Student: The target is a BRCT domain-containing protein from Pseudomonadales. Its site combines nonpolar side chains on strands and a helix with loops offering prolines, exposed backbone and acidic groups.

Target sequence: MGSISFTYTDSRGNTAEWVVEHWKESGRYLQGVCVVDEKYRTFRKDRIDRYLGEGEATVTQPYTPPPPKIETRPEICFTGFSKATRASLEELATRRDMLVRKSVTKSLAFLCCGPNAGPVKIQTARDQGCFILSHEALLTMLETGEIPDEY

The starting design, a helical minibinder of 69 residues: QSLEERLREAFRRHGGDREFRRFLRHYGRDDPRAKRLLEQIYRAAREGDEPNFRIAIRILERYLRRRNQ

Predicted structure:
């Protein structure tokens, strides 16, 4: 085959243009001889920023990596609610793409406080940068994306 | 230009994928938590989930502010 040109950003964040001859695809990789130094190199397709010139139409199977398996949901903990209310709120949070935690974890984003919430857990969450939410503030946030100023 | 403005512009202008990878490299290098938050932002933007997009940006902004202290 002829050549293909593209911009590429490596794992260290360095971005450069490459022209690659005798190239081929192998799953998530594109391989060939780099014009600049005549060395054979392997490129990850998901690190190709854009194809240049006429090359973009010749890639027969662009690799799309599987969705990330890392946990991306914001974490929320509920405190000071009745058992029934907490269960209902936890179900709502789960439907709205949040990860419910039973305690104030290091990565917790929100502590949602009911009428019986104690000051120690609130202060722990505040000290590590959590948003502290009332029941009503949570409902507003889930509906609109607005997070009220600190309580 | 705020972080939210830059993220909205990036997703509007480039369909998200290319510019999102640049944000990941800039903010997420050696920081798994920042990377997770950027992935959340990207997913919400792709799905058109405006409330969760706003939420994820606010969480990232607070995290980055505290990281820089």
């Amino acid at each position: 085959m002829g050549s293909i040109s593209f911009t590429y950003t490596d794992s260290r964040g360095n971005t450069a243009e490459w022209v690659v001859e005798h190239w081929k695809e192998s799953g998530r990789y594109l391989q060939g001889v780099c014009v600049v130094d005549e060395k054979y190199r392997t490129f990850r397709k998901d690190r190709i920023d854009r194809y240049l010139g006429e090359g973009e139409a010749t890639v027969t199977q662009p690799y799309t990596p599987p969705p990330p398996k890392i946990e991306t949901r914001p974490e929320i903990c509920f405190t000071g609610f009745s058992k029934a209310t907490r269960a209902s709120l936890e179900e709502l949070a789960t439907r709205r793409d949040m990860l419910v935690r039973k305690s104030v974890t290091k990565s917790l984003a929100f502590l949602c406080c009911g009428p019986n919430a104690g000051p120690v857990k609130i202060q722990t969450a505040r000290d590590q940068g959590c948003f502290i939410l009332s029941h009503e503030a949570l409902l507003t946030m889930l509906e609109t994306g607005e997070i009220p100023d600190e309580y | 230009q705020s972080l939210e403005e830059r993220l909205r512009e990036a997703f509007r202008r480039h369909g998200g994928d290319r510019e999102f990878r640049r944000f990941l490299r800039h903010y997420g290098r050696d920081d798994p938590r920042a990377k997770r938050l950027l992935e959340q932002i990207y997913r919400a933007a792709r799905e058109g989930d405006e409330p969760n997009f706003r939420i994820a940006i606010r969480i990232l902004e607070r995290y980055l502010r505290r990281r820089n202290q």

How are its mutants judged?

Tutor: Each is compared with the parent, the best design so far. All structures and binding changes here are computed, not measured. Replacements are always in the binder.

Student: Would I to L at position 59 make the binder better?

Tutor: Probably, yes, and this mutant becomes the parent. On helix 4, I59 rests against the target's P74, A109 and F110. Leucine keeps these and reaches F131 too, though binder R62 loses its salt bridge to target E150. Leucine's different branching seems to suit this nonpolar patch.

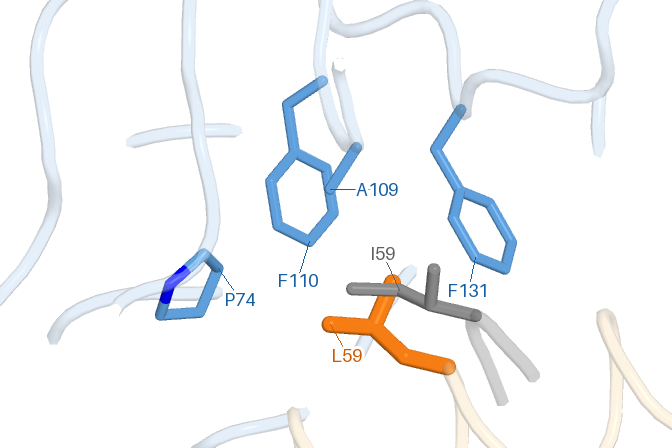
I to L at position 59, with the old side chain gray, the new orange, and target P74, A109, F110 and F131 blue. The close-ups each come from a single predicted structure, whose polar contacts are dashed; a bond that most other predictions lack is treated as absent in the text.

Student: After R to K at position 54, L to S at 59 and R to E at 66, does binding go down?

Tutor: Yes, predicted binding drops sharply, and the mutant cannot be placed reliably. In the parent, R54 and R66 hydrogen-bond to the target backbone at T144 and D127. Glutamate cannot donate such a bond, and serine is small and polar for L59's patch, but their effects cannot be separated.

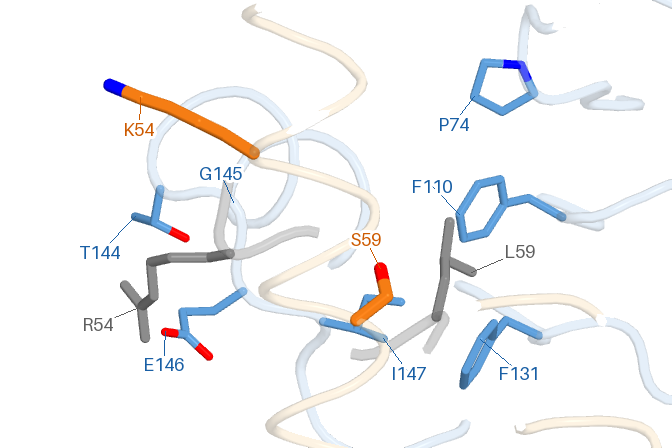
L to S at position 59 and R to K at 54, with target F110, F131 and T144.

Student: Describe the change in predicted affinity from Q to F at position 40, N to F at 52 and R to S at 54.

Tutor: It falls steeply, leaving no dependable model of the complex. The parent's Q40, on helix 3, lies against target T72 and P74, while its N52 and R54 bond to the backbone of target R96 and T144. Two bulky rings may crowd the interface, or serine may be too short.

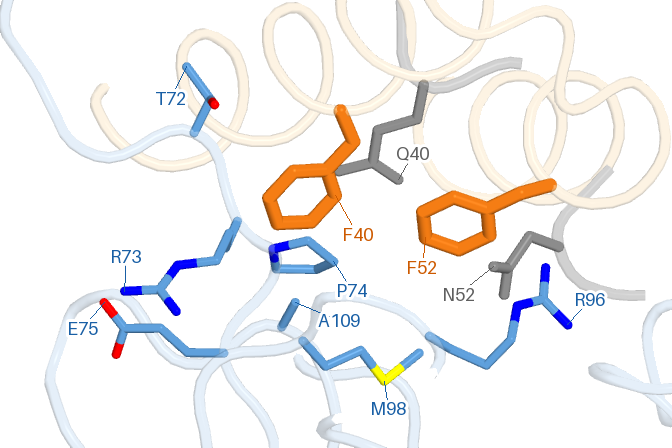
Q to F at position 40 and N to F at 52, with target T72, P74 and R96.

Student: Is it correct that E to Y at position 39, Q to M at 40 and R to T at 66 together outperform the parent?

Tutor: Correct, by a wide predicted margin, so this is the new parent. E39 only grazes the target, whereas Y39 lies against its P67 and I70. M40 keeps the contacts with target T72 and P74, and T66 gives up the bond to target D127. Binder D17, R36 and R62 gain polar links to target T64, R73 and E150, respectively. More nonpolar surface facing the proline-rich loop plausibly helps, though no replacement is isolated.

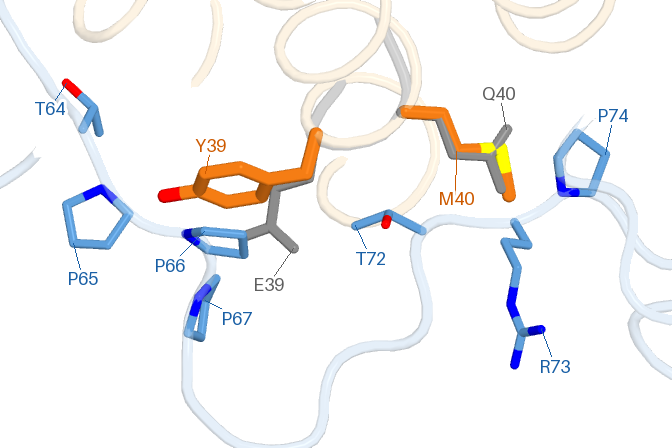
E to Y at position 39 and Q to M at 40, with target P67, T72 and P74.

Student: Would F to W at position 20, R to H at 33 and P to N at 51 improve the binder?

Tutor: Probably not; it looks worse. Position 20 stays off the target, H33 meets target S107, and N51 bonds to the backbone of target E143. However, binder Y39 loses target P67, and binder N52 loses its hydrogen bond. Those losses may outweigh the gains.

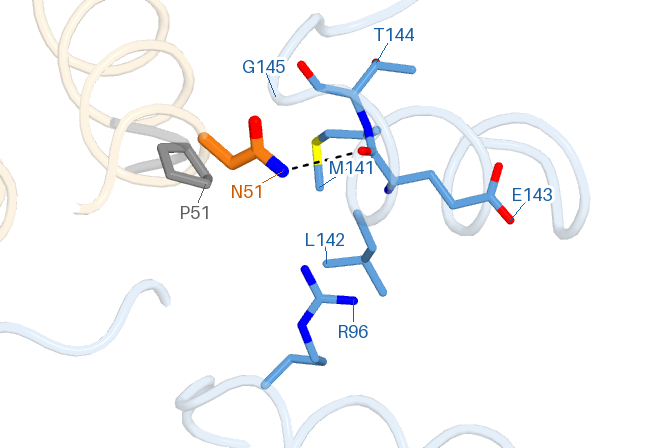
P to N at position 51, with target E143, T144 and G145.

Student: After Y to R at position 42, R to M at 58 and L to Y at 59, does binding weaken?

Tutor: Yes, greatly in the prediction, with no trustworthy placement. Methionine cannot reproduce R58's bond to the backbone of target I147, and tyrosine may be too large for L59's space. Y42 only brushes target T64, but its loss could also count.

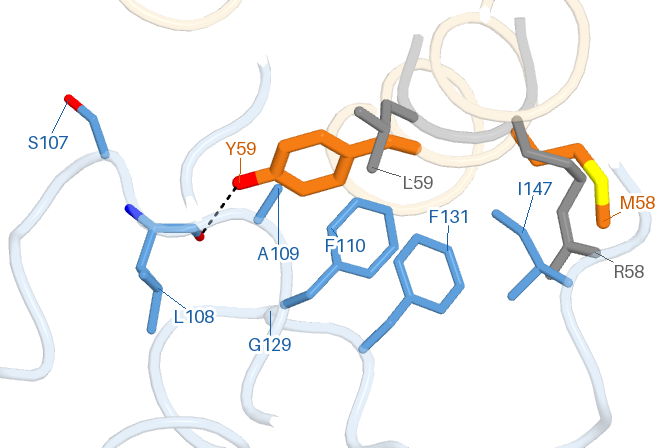
L to Y at position 59 and R to M at 58, with target F110, F131 and I147.

Student: What happens to predicted affinity with D to T at position 17, R to V at 58 and L to R at 59?

Tutor: It plunges, and the binding arrangement is uncertain. Arginine would bring charge into the nonpolar patch, a likely cost. Valine also lacks R58's hydrogen-bonding group, and D17's bond from helix 2 to target T64 may be disturbed.

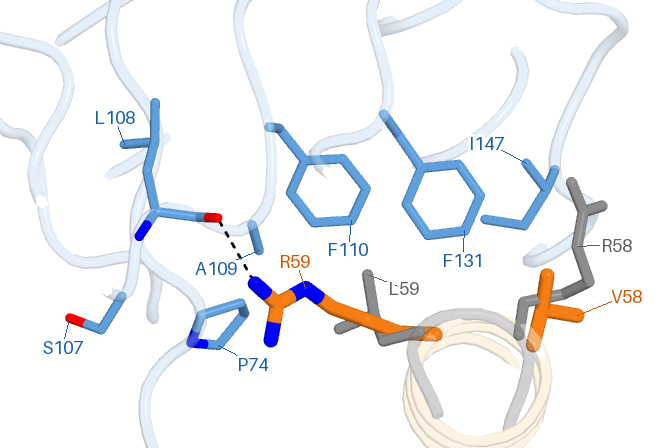
L to R at position 59 and R to V at 58, with target P74, F110 and I147.

Student: Does the mutant with D to L at position 17, I to T at 55 and L to Y at 59 outperform the parent?

Tutor: No, it is predicted to do far worse, and no reliable complex emerges. The parent's I55 nestles among target M98, F110, M141 and G145, one helical turn from L59. Making one more polar and the other bulkier probably spoils the fit, while leucine cannot keep D17's hydrogen bond.

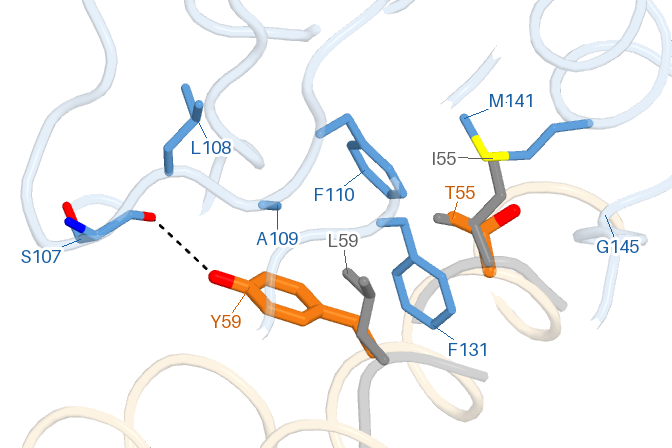
I to T at position 55 and L to Y at 59, with target F110, F131 and M141.

Student: Would P to V at position 51 make the binder better?

Tutor: Probably not; it looks unchanged, so the parent stays. P51, early in helix 4, touches target E143 and T144. Valine keeps only T144, suggesting that the other contact matters little.

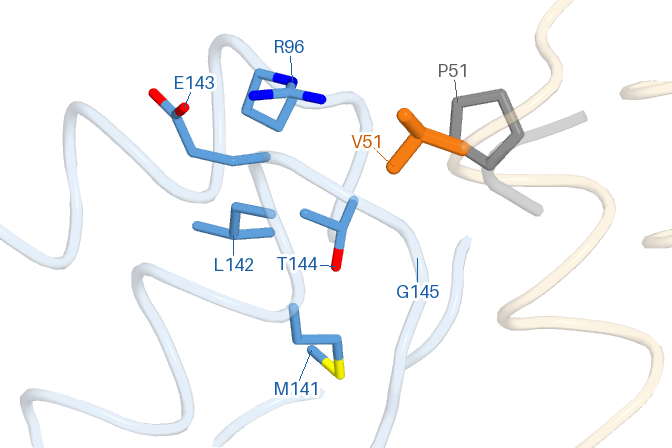
P to V at position 51, with target E143 and T144.

Student: After N to M at position 52, does binding go down?

Tutor: No, predicted binding stays level, and the parent is kept. A backbone hydrogen bond to target R96 gives way to nonpolar contact with target P74. Binder D17 loses its bond, and binder Y39 its contact with target P67. The exchanges appear to balance.

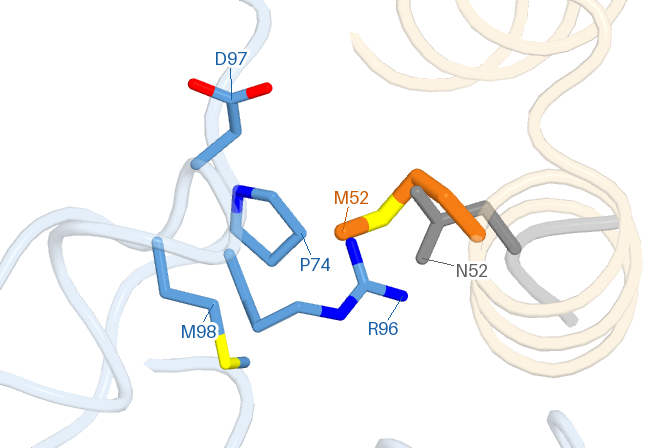
N to M at position 52, with target P74 and R96.

Student: Describe the change in predicted affinity from Y to T at position 42.

Tutor: It falls a long way. Y42, on helix 3, hardly reaches target T64, yet with threonine the binder shifts and T42 meets target V36. Binder D17 loses its bond to target T64, and Y39 its contact with target P67. The ring may help set the binder's orientation, which its sparse contacts would not reveal.

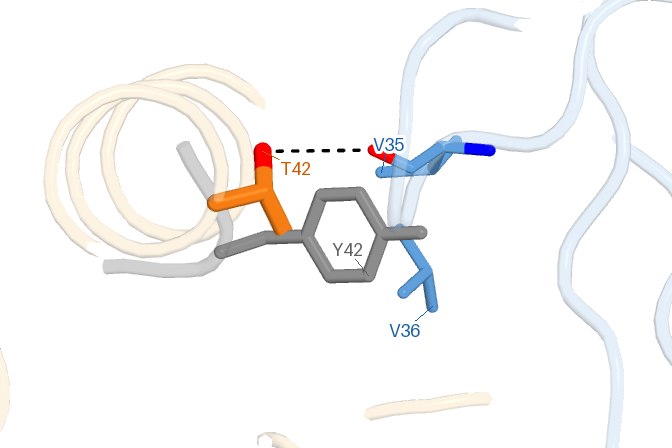
Y to T at position 42, with target V35 and V36.

Student: Is it correct that Y to F at position 42, N to M at 52 and R to H at 62 together beat the parent?

Tutor: No, predicted performance is on par. F42 has no lasting target contact, consistent with the ring mattering more than the hydroxyl. M52 again meets target P74. H62 stays against target F131, moves its backbone bond from C130 to G129 and loses the E150 salt bridge. A new bridge from binder R58 to target D149 may compensate.

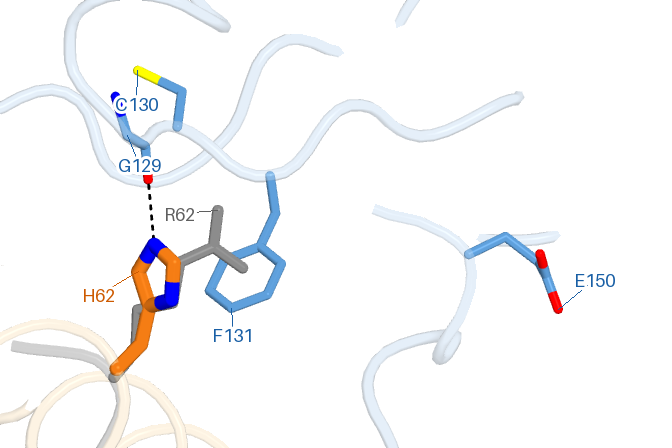
R to H at position 62, with target G129, C130, F131 and E150.

Student: Would R to Q at position 21, N to M at 52 and T to R at 66 improve the binder?

Tutor: Probably, yes, and all three are carried forward. Position 21 only skims the target with either residue, and M52 trades the bond to target R96 for contact with P74. R66 again lies against target G129 and bonds to the backbone of D127. Since M52 alone looks neutral, the restored arginine is a plausible contributor, but Q21 or the combination could matter.

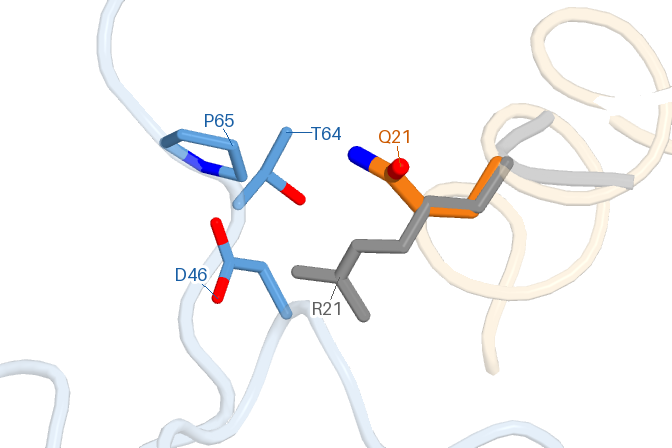
R to Q at position 21, with target D46, T64 and P65.

Student: After Q to I at position 21, K to D at 35 and M to Q at 40, does binding decline?

Tutor: Yes, predicted binding declines heavily. I21 gains contact with target D46, Y63 and P65, and Q40 adds a backbone bond to target T72. But D35 loses lysine's faint touch on target I70, binder Y39 also leaves I70, and binder R36 loses its bond to target R73. Helix 3's hold on this loop seems loosened, though the responsible replacement is unclear.

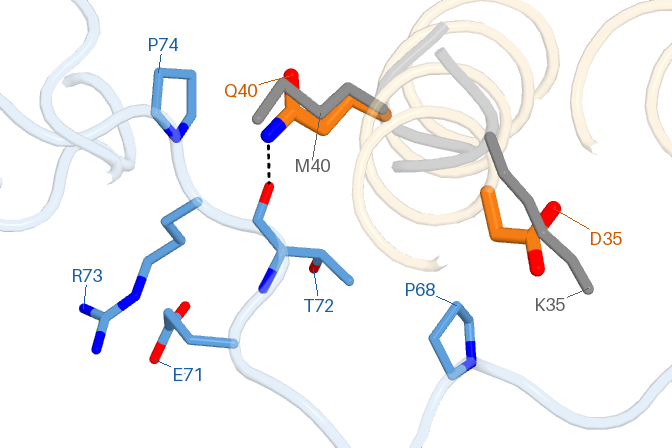
M to Q at position 40 and K to D at 35, with target T72, R73 and P74.

Student: How does predicted affinity respond to R to H at position 62 alone?

Tutor: It holds steady, so the parent keeps arginine. Histidine retains contact with target F131 and the backbone bond to G129, while dropping the links to C130 and E150. That salt bridge therefore appears dispensable.

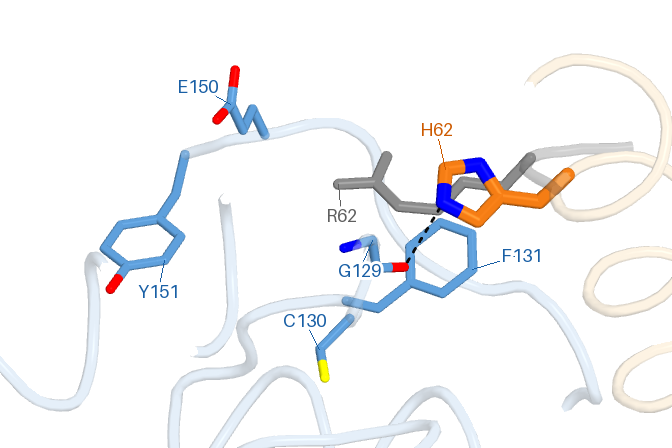
R to H at position 62, with target G129, F131 and E150.

Student: Does the mutant with G to D at position 15, L to Y at 37 and P to V at 51 outperform the parent?

Tutor: No, the two are predicted to be comparable. D15 brings a negative charge near target E56, position 37 stays clear of the target, and V51 touches target L142 and T144 instead of E143 and T144. Binder R29 gains a backbone bond to target S11. These effects are presumably small or offsetting.

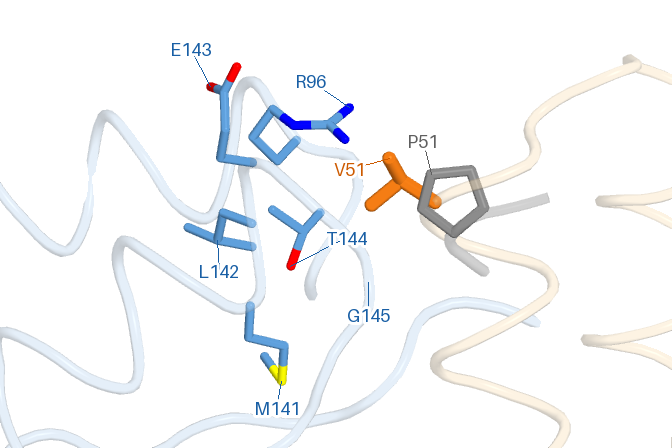
P to V at position 51, with target L142, E143 and T144.

Student: Would D to G at position 30 make the binder better?

Tutor: Probably not; it looks unchanged. This loop position has no stable target contact with either residue, which may be why it tolerates losing its side chain.

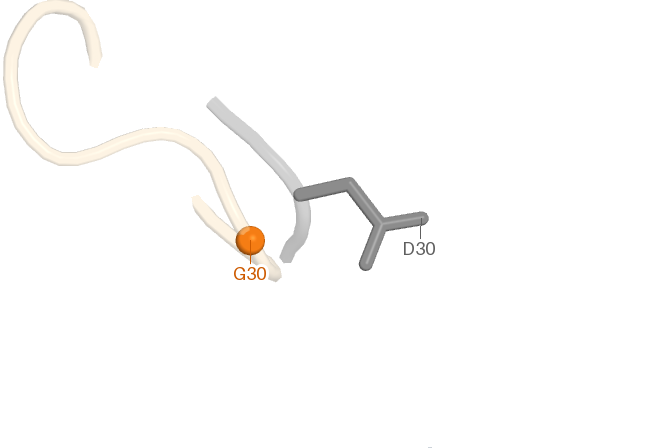
D to G at position 30, with no target residue near enough to draw.

Student: After D to I at position 17, Y to F at 39 and R to I at 43, does binding go down?

Tutor: Yes, it is predicted to weaken. I17 touches target P65 but cannot bond to T64. F39 contacts target P67 and P68 instead of P68 and I70. I43 touches target T72, but lacks arginine's hydrogen bond to it and its salt bridge with D97. Nonpolar contact seems a poor substitute for these polar links.

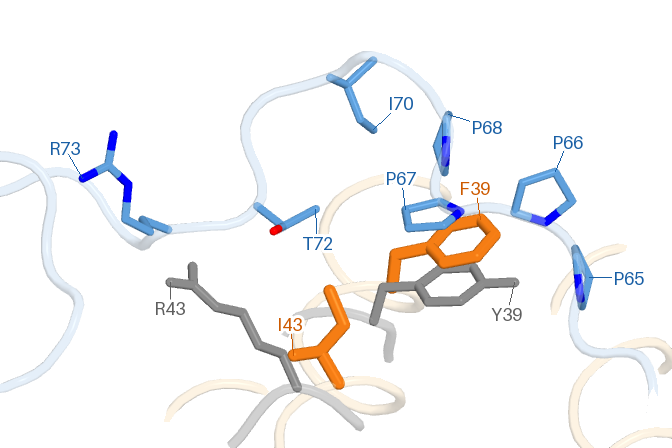
Y to F at position 39 and R to I at 43, with target P67, P68, I70 and T72.

Student: Is it correct that E to Q at position 47, I to T at 55 and R to M at 66 together outperform the parent?

Tutor: No, the mutant is predicted to fall far short. Q47 turns a like-charge encounter with target D97 into a hydrogen bond. T55 bonds to the backbone of target G145, but places a polar group beside F110 and M141. M66 loses the bond to target D127, and binder L59 slips off target P74. A poorer nonpolar fit and the missing arginine may both contribute.

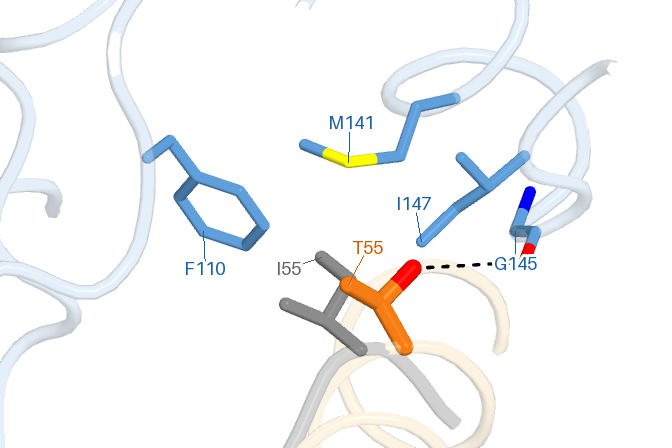
I to T at position 55, with target F110, M141 and G145.

Student: Which design is best overall?

Tutor: The current parent, predicted to bind far better than the start. It carries Q21, Y39, M40, M52 and L59, with the original R66 restored.

Its sequence: QSLEERLREAFRRHGGDREFQRFLRHYGRDDPRAKRLLYMIYRAAREGDEPMFRIAIRLLERYLRRRNQ

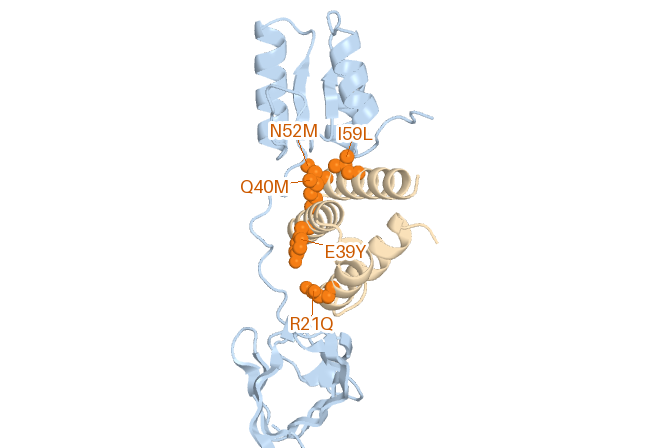
The final complex, with the target pale blue, the binder pale orange and side chains differing from the start as orange spheres.

Student: What does this target want from a binder?

Tutor: The predictions favor a nonpolar center on helix 4, with I55 against target F110 and M141, and L59 against target P74, A109, F110 and F131. Around it, binder arginines 54, 58 and 66 donate hydrogen bonds to the target backbone, and position 62 accepts arginine or histidine.

Along the target's proline-rich loop, they favor the binder's Y39 and M40 together, an aromatic ring at 42, and polar links from D17, R36 and R43, the last also pairing with target D97. Binder positions 30, 51 and 52 allow some variation.

They argue against threonine at 42 and, from combined replacements only, against polar, charged or oversized side chains at 59, threonine at 55, and stripping away the surrounding hydrogen bonds.